# Nanobody substitutions against an archaeal transcription elongation factor

The target is a transcription elongation factor from unclassified Candidatus Bathyarchaeota.

Target sequence: MGRRRRKVVKIVKKKLPVFFLCPRCGKNAVRVIMNKKLGRASVICGFCNLSASFEISPTMAPVDAYCLFVDNYYGMGGHEEVAAREG

Starting nanobody, numbered sequentially: QVQLQESGGGLVQAGGSLRLSCAASGTTSSNYEMGWYRQAPGKEREFVAAIFNRGSTSYADSVKGRFTISRDNAKNTVYLQMNSLKPEDTAVYYCAVLEFGDDSYESHVYWGQGTQVTVSS

This is the structural model for those sequences.
């Protein structure tokens, strides 16, 4: 019974998930959920559950909200004196 | 179907405190955010505070340091402790639940009926 090796189903296309690198756990598991009607984005790591939400403008893309997420992470508990490292 | 019931609104003098409660029933996602939005007369609804089901919080700049969002896991209830209230905090306060799907780029939002907060000078 070798009917078909792969099934291609005609489906209604959705946007494919885009995952970003988590600044805490390092997994490619961060997703951005944009709610343009509310003017907010929710950003969640599916692996370690690091999460935050942010005000967004109508022109922001998911990557922009991800950048806020990374900045927020380093501002919350990862803040450091860059001068000490002279980097 | 998520249903939300707000309580705790009322009239308070400037500088006073109120505690809002929002009890949620019927949540079906393990991945959601509960929060508070407010709408003053003639203004658009604006974000106040949110808490993820795992405890992360977010606040509008106008309420940071004065308002605290918290949750009671046993009652599926979130609270908004509002201290140092100002006349500009006067609004109808709405509880919201934002549920997230695995493949969704949008959240599903459920709204409460609202509770009035009035701060007199």
């Amino acid at each position: 019974m070798g009917r078909r090796r792969r099934k291609v189903v005609k489906i209604v296309k959705k946007k494919l998930p885009v995952f970003f690198l988590c600044p805490r756990c390092g997994k490619n598991a961060v997703r951005v959920i944009m709610n343009k009607k509310l003017g907010r984005a929710s950003v969640i790591c599916g692996f370690c559950n690091l999460s935050a939400s942010f005000e967004i403008s109508p022109t922001m893309a998911p990557v922009d909200a991800y950048c806020l997420f990374v900045d927020n992470y380093y501002g919350m508990g990862g803040h450091e004196e860059v001068a000490a490292r002279e980097g | 179907q998520v249903q939300l019931q707000e309580s705790g609104g009322g009239l308070v003098q400037a500088g006073g405190s109120l505690r809002l409660s929002c009890a949620a029933s019927g949540t079906t996602s393990s991945n959601y955010e509960m929060g508070w939005y407010r709408q003053a007369p003639g203004k658009e609804r604006e974000f106040v505070a949110a808490i993820f089901n795992r405890g992360s919080t977010s606040y509008a700049d106008s309420v940071k340091g004065r308002f605290t969002i918290s949750r009671d896991n046993a009652k599926n209830t979130v609270y908004l402790q509002m201290n140092s209230l100002k006349p500009e905090d006067t609004a109808v306060y709405y509880c919201a639940v934002l549920e997230f799907g695995d493949d969704s780029y949008e959240s599903h939002v459920y709204w409460g009926q609202g509770t009035q907060v009035t701060v007199s000078s």

All structures and binding effects here are computed, not measured.

## Round 1: S to D at position 58

Problem: Is the binder likely to gain or lose affinity with S to D at position 58, in CDR2?

Solution: It is predicted to lose heavily. In the parent, the best design so far, S58 hydrogen-bonds to target R40 and the S53 backbone. The variant has no reliable pose. Aspartate could pair with R40, so the contacts leave this unexplained.

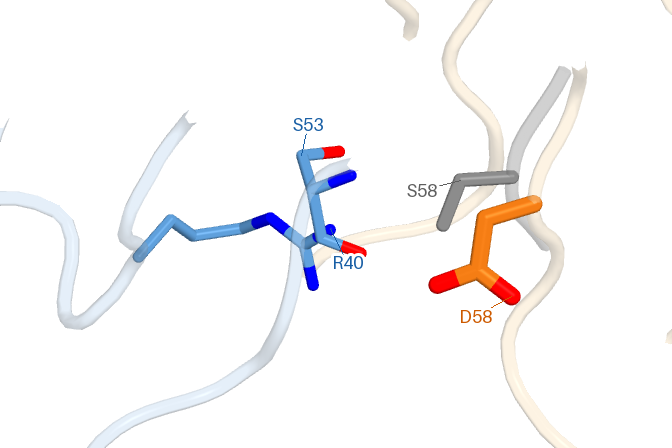
Position 58, S (gray) to D (orange), overlaid on the parent's pose beside target R40 and S53 (blue). In every panel, a dashed line is a polar contact in that particular model; only those that persist from model to model count as bonds in the text.

## Round 2: D to A at position 102

Problem: How does D to A at position 102, in CDR3, change binding?

Solution: It leaves predicted binding about as is, and the parent stays. Both residues only graze target R31, suggesting the charge contributes little.

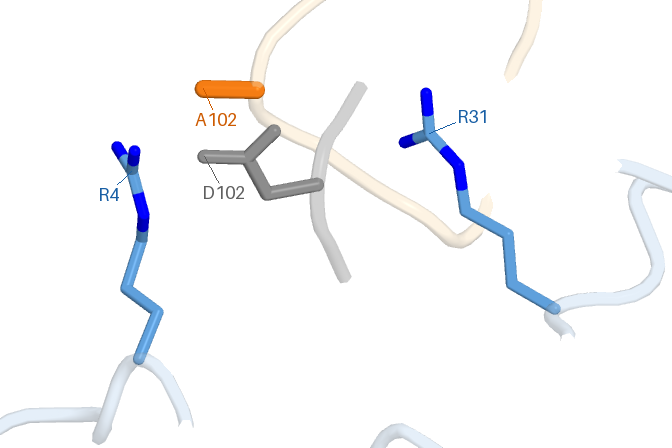
D to A at position 102, with target R4 and R31.

## Round 3: E to Y at position 33

Problem: What does E to Y at position 33, in CDR1, do to binding?

Solution: It severely impairs predicted binding. E33 hydrogen-bonds to target S42 and S53, whereas the variant cannot be placed with confidence. A bulky ring probably suits these small polar partners poorly.

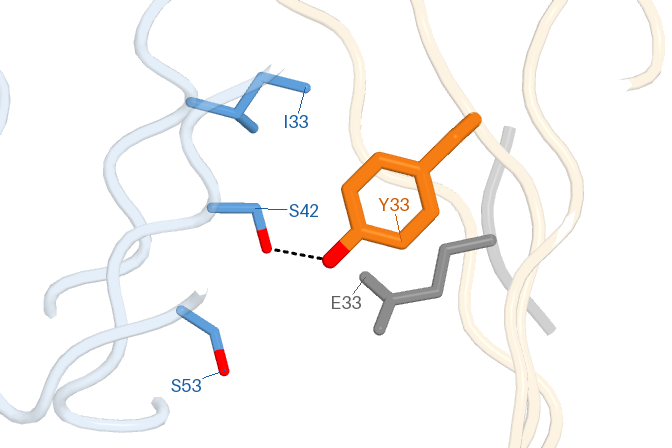
E to Y at position 33, with target I33, S42 and S53.

## Round 4: F to W at position 52, F to E at 100, G to E at 101

Problem: Is binding gained or reduced with F to W at position 52, F to E at 100 and G to E at 101?

Solution: Sharply reduced, by prediction. In the parent, F52 of CDR2 lies against target S42, I44 and S51 through S53. In CDR3, F100 touches target I33, S42 and I44, and the G101 backbone bonds to R31. No dependable pose remains. Added bulk or charge near isoleucines could be responsible, but no substitution is isolated.

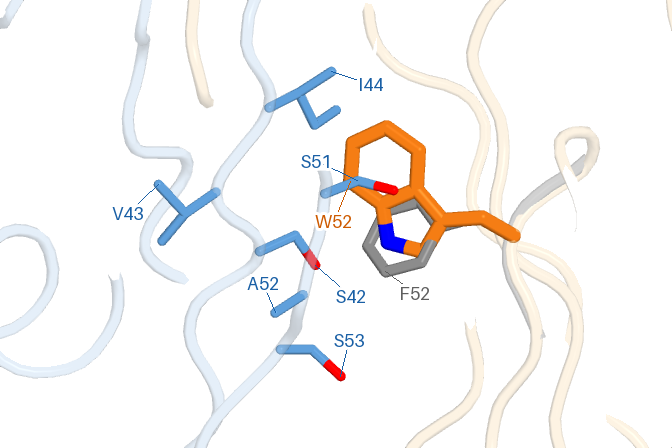
F to W at position 52, overlaid on the parent's pose, with target S42 to I44 and S51 to S53.

## Round 5: N to V at position 31, F to Y at 52, S to L at 58

Problem: Is affinity likely to rise or fall with N to V at position 31, F to Y at 52 and S to L at 58?

Solution: It is likely to fall steeply. The parent's N31, in CDR1, shares target I44 with F52. The variant's pose is uncertain. Leucine cannot make the side-chain hydrogen bonds of S58, although any of the three could be at fault.

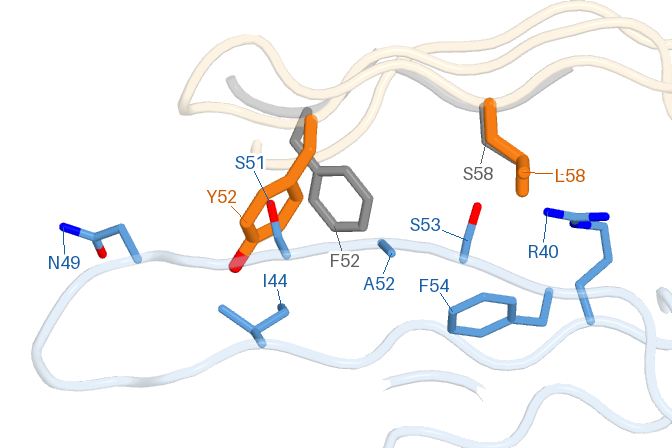
F to Y at position 52 and S to L at 58, overlaid on the parent's pose, with nearby target residues including R40, I44 and S53.

## Round 6: A to F at position 50

Problem: How does A to F at position 50, in CDR2, change binding?

Solution: It badly erodes predicted binding. A50 has no lasting target contact, yet the variant lacks a convincing pose. The ring may crowd neighbouring interface residues.

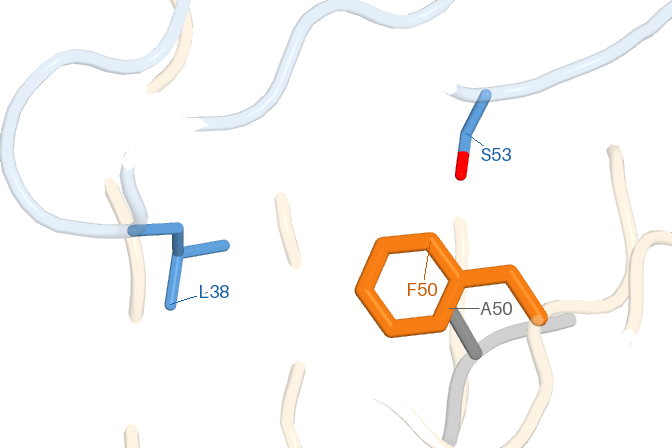
A to F at position 50, with target L38 and S53.

## Round 7: F to G at position 100

Problem: What does F to G at position 100 do to binding?

Solution: It greatly impairs modelled binding, leaving no trustworthy pose. Glycine removes the ring covering target I33, S42 and I44, probably sacrificing hydrophobic contact and loosening CDR3.

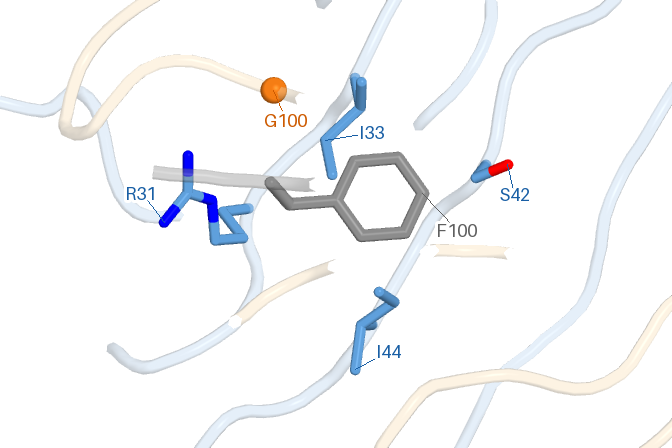
F to G at position 100, with target R31, I33, S42 and I44.

## Round 8: S to R at position 58, L to K at 98, Y to F at 105

Problem: Is binding gained or reduced with S to R at position 58, L to K at 98 and Y to F at 105?

Solution: Much reduced, by prediction. In the parent's CDR3, L98 rests on target L38, while Y105 lies along K15 to P17 and bonds to the L16 and V18 backbone. The variant has no reliable pose. Positive charge beside target R40 or L38, or the missing hydroxyl, could each contribute.

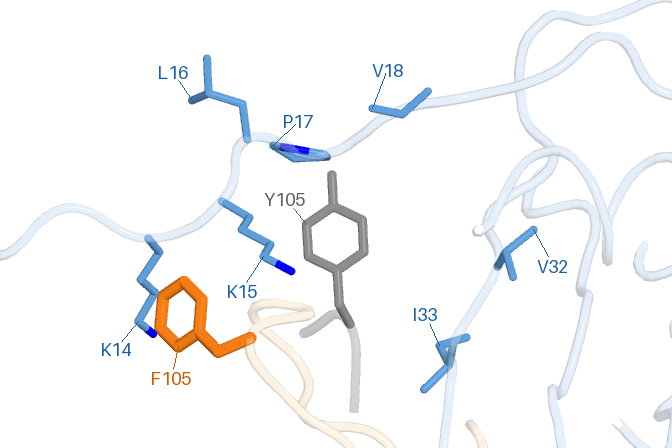
Y to F at position 105, overlaid on the parent's pose, with target K14 to V18, V32 and I33.

## Round 9: R to T at position 54

Problem: Is the binder likely to gain or lose affinity with R to T at position 54, in CDR2?

Solution: It is likely to gain, and this variant becomes the parent. R54 touches and hydrogen-bonds to target N49, whereas T54 bonds to S51. A short hydroxyl side chain may fit this strand better, even though binder Y105 loses its packing against target L16.

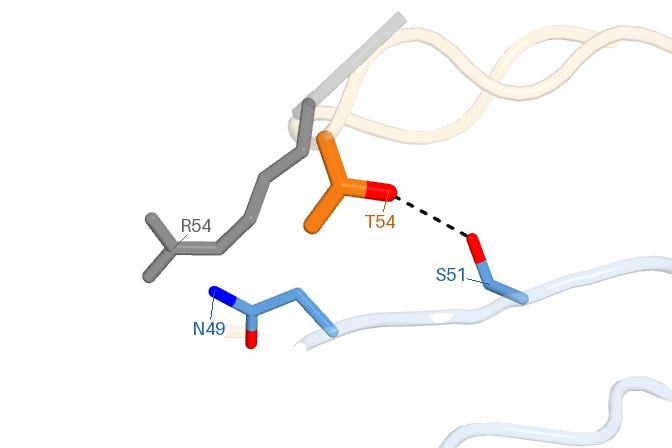
R to T at position 54, with target N49 and S51.

## Round 10: F to L at position 52, S to D at 58, H to D at 108

Problem: How do F to L at position 52, S to D at 58 and H to D at 108 change binding?

Solution: They greatly boost predicted binding, and all three carry forward. L52 keeps contact with target S51 through S53. D58 trades serine's hydrogen bonds for a salt bridge with R40 and packing against S53. Position 108, in CDR3, makes no steady contact either way.

Binder Y32 now covers target I33, S42 and I44, while F100 leaves the latter two and E33 loses its S53 bond. Credit cannot be divided, but the contrast with round 1 suggests that D58 depends on its surroundings.

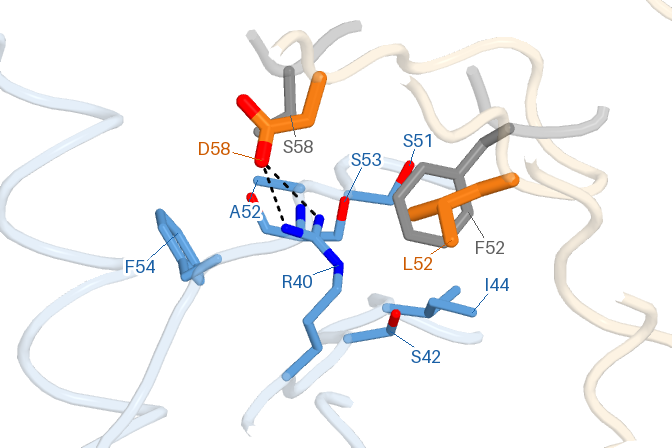
F to L at position 52 and S to D at 58, with target R40, S42, I44 and S51 to F54.

## Round 11: S to P at position 56, F to Y at 100, S to D at 107

Problem: What do S to P at position 56, F to Y at 100 and S to D at 107 do to binding?

Solution: They strongly impair predicted binding. In CDR2, S56 hydrogen-bonds to the side chain and backbone of target S51, which P56 hardly reaches, and T54 also loses packing there. Y100 keeps contact with target R31 and I33, D107 in CDR3 still bonds to N35, and binder E33 gains links to R40 and S53. Proline is the likeliest cause, though untested alone.

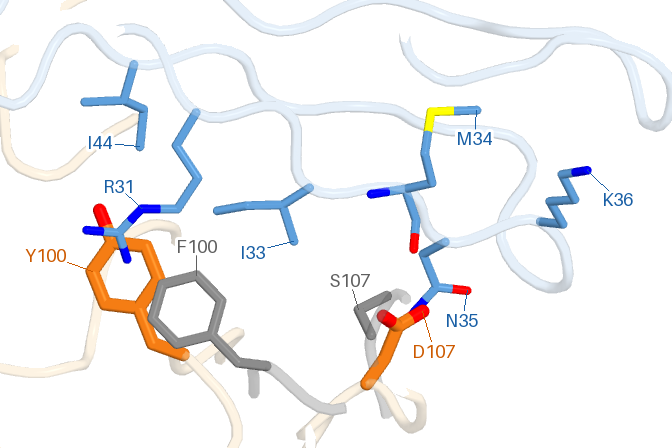
S to D at position 107 and F to Y at 100, with target R31, I33 to K36 and I44.

## Round 12: D to N at position 108

Problem: Is binding gained or reduced with D to N at position 108?

Solution: Neither; it is predicted to hold, and D108 stays. Neither residue steadily touches the target, so this charge appears dispensable.

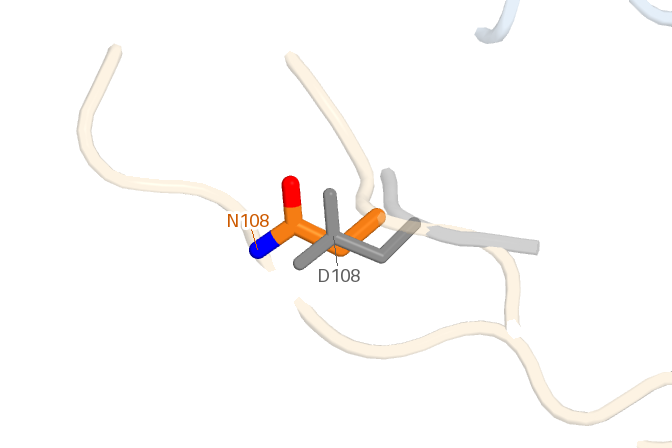
D to N at position 108, with no target residue close enough to draw.

## Round 13: Y to D at position 105

Problem: Is affinity likely to rise or fall with Y to D at position 105?

Solution: It is likely to fall. In the current parent, Y105 nestles against target V18, V32 and P62 and pairs backbones with M34. D105 keeps only the backbone bond, and binder S56 loses a bond to S51. New links from binder E33 to R40 and S107 to N35 apparently cannot replace the hydrophobic packing.

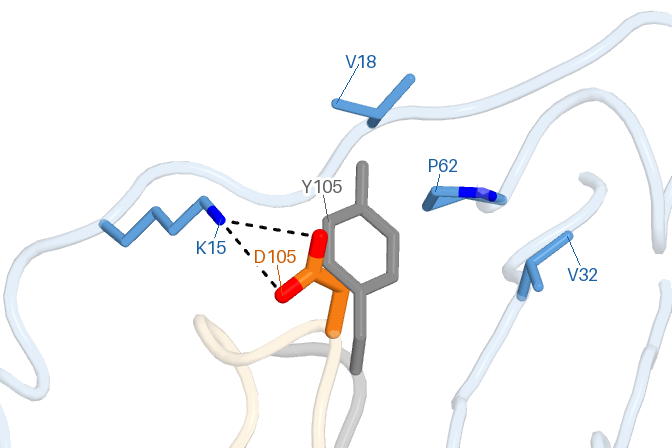
Y to D at position 105, with target K15, V18, V32 and P62.

## Round 14: S to Q at position 107

Problem: How does S to Q at position 107 change binding?

Solution: It severely erodes predicted binding. S107 hydrogen-bonds to target N35, while Q107 leans on I33 instead. Bonds from binder Y105 to M34 and S56 to S51 also disappear, suggesting the longer side chain displaces CDR3.

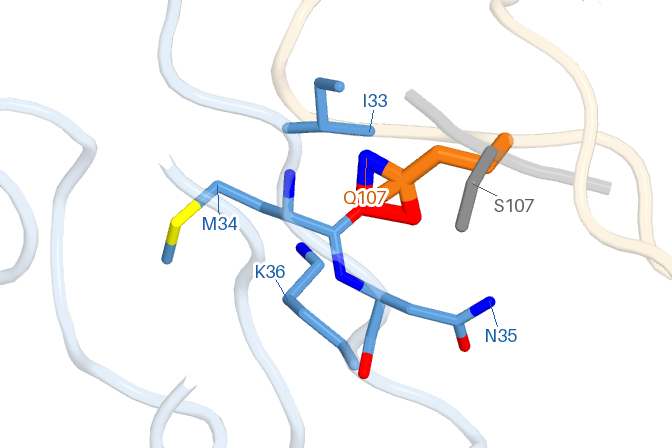
S to Q at position 107, with target I33 to K36.

## Round 15: Y to K at position 105

Problem: What does Y to K at position 105 do to binding?

Solution: It impairs predicted binding. K105 keeps none of tyrosine's contacts. Again, binder E33 gains a salt bridge with R40 and S56 loses a bond to S51. Either charge seems a poor match for the nonpolar patch that Y105 covers.

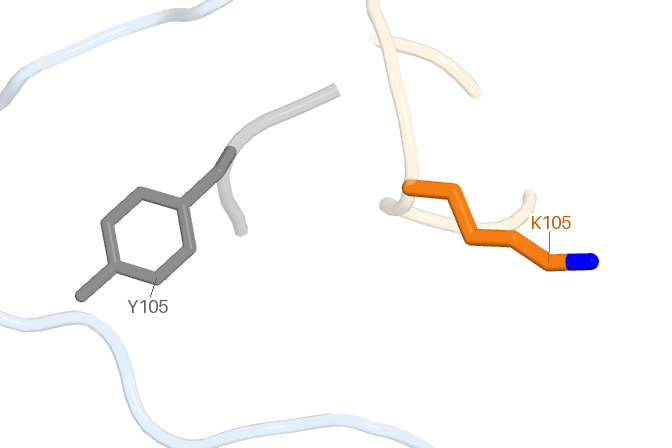
Y to K at position 105, with the parent overlaid on the new pose and no target residue close enough to draw.

## Round 16: S to T at position 56

Problem: Is binding gained or reduced with S to T at position 56?

Solution: Gained, by prediction, and T56 is kept. It retains packing and a hydrogen bond with target S51 but drops the bond to its backbone. Binder D102 gains a backbone bond with target K15. The added methyl may steady CDR2, though the contacts do not establish why.

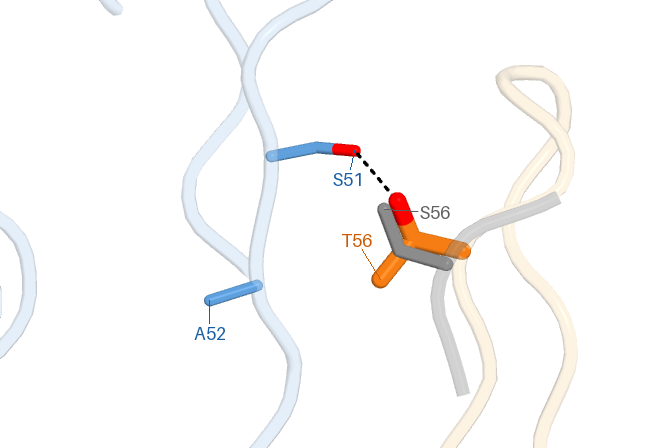
S to T at position 56, with target S51 and A52.

## The resulting design

The best design carries L52, T54, T56, D58 and D108. It is predicted to bind far better than the start, with a confidently modelled interface.

Final sequence: QVQLQESGGGLVQAGGSLRLSCAASGTTSSNYEMGWYRQAPGKEREFVAAILNTGTTDYADSVKGRFTISRDNAKNTVYLQMNSLKPEDTAVYYCAVLEFGDDSYESDVYWGQGTQVTVSS

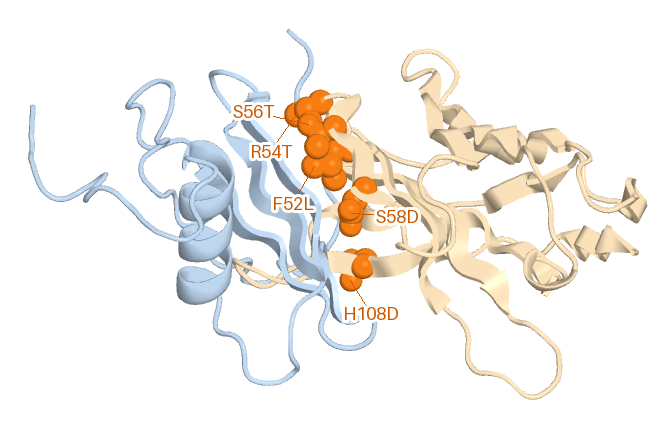
The final complex, with the target pale blue, the binder pale orange and the changed side chains as orange spheres.

## What this target wants

The predictions favor hydrophobic cover from binder Y32 and F100 around target I33, from Y105 on V18, V32 and P62, and from Y37, L98, V109 and W111 on L38. They also favor compact hydrogen-bonding residues, T54 and T56 at target S51 and S107 at N35, with E33 retained at S42. Binder D58 pairs with target R40, but is favored only in the background that includes L52 and T54.

Binder positions 102 and 108 tolerate losing their charge. The predictions argue against aromatic bulk at 33 or 50, glycine at 100, charge at 105, glutamine at 107 and, less certainly, proline at 56.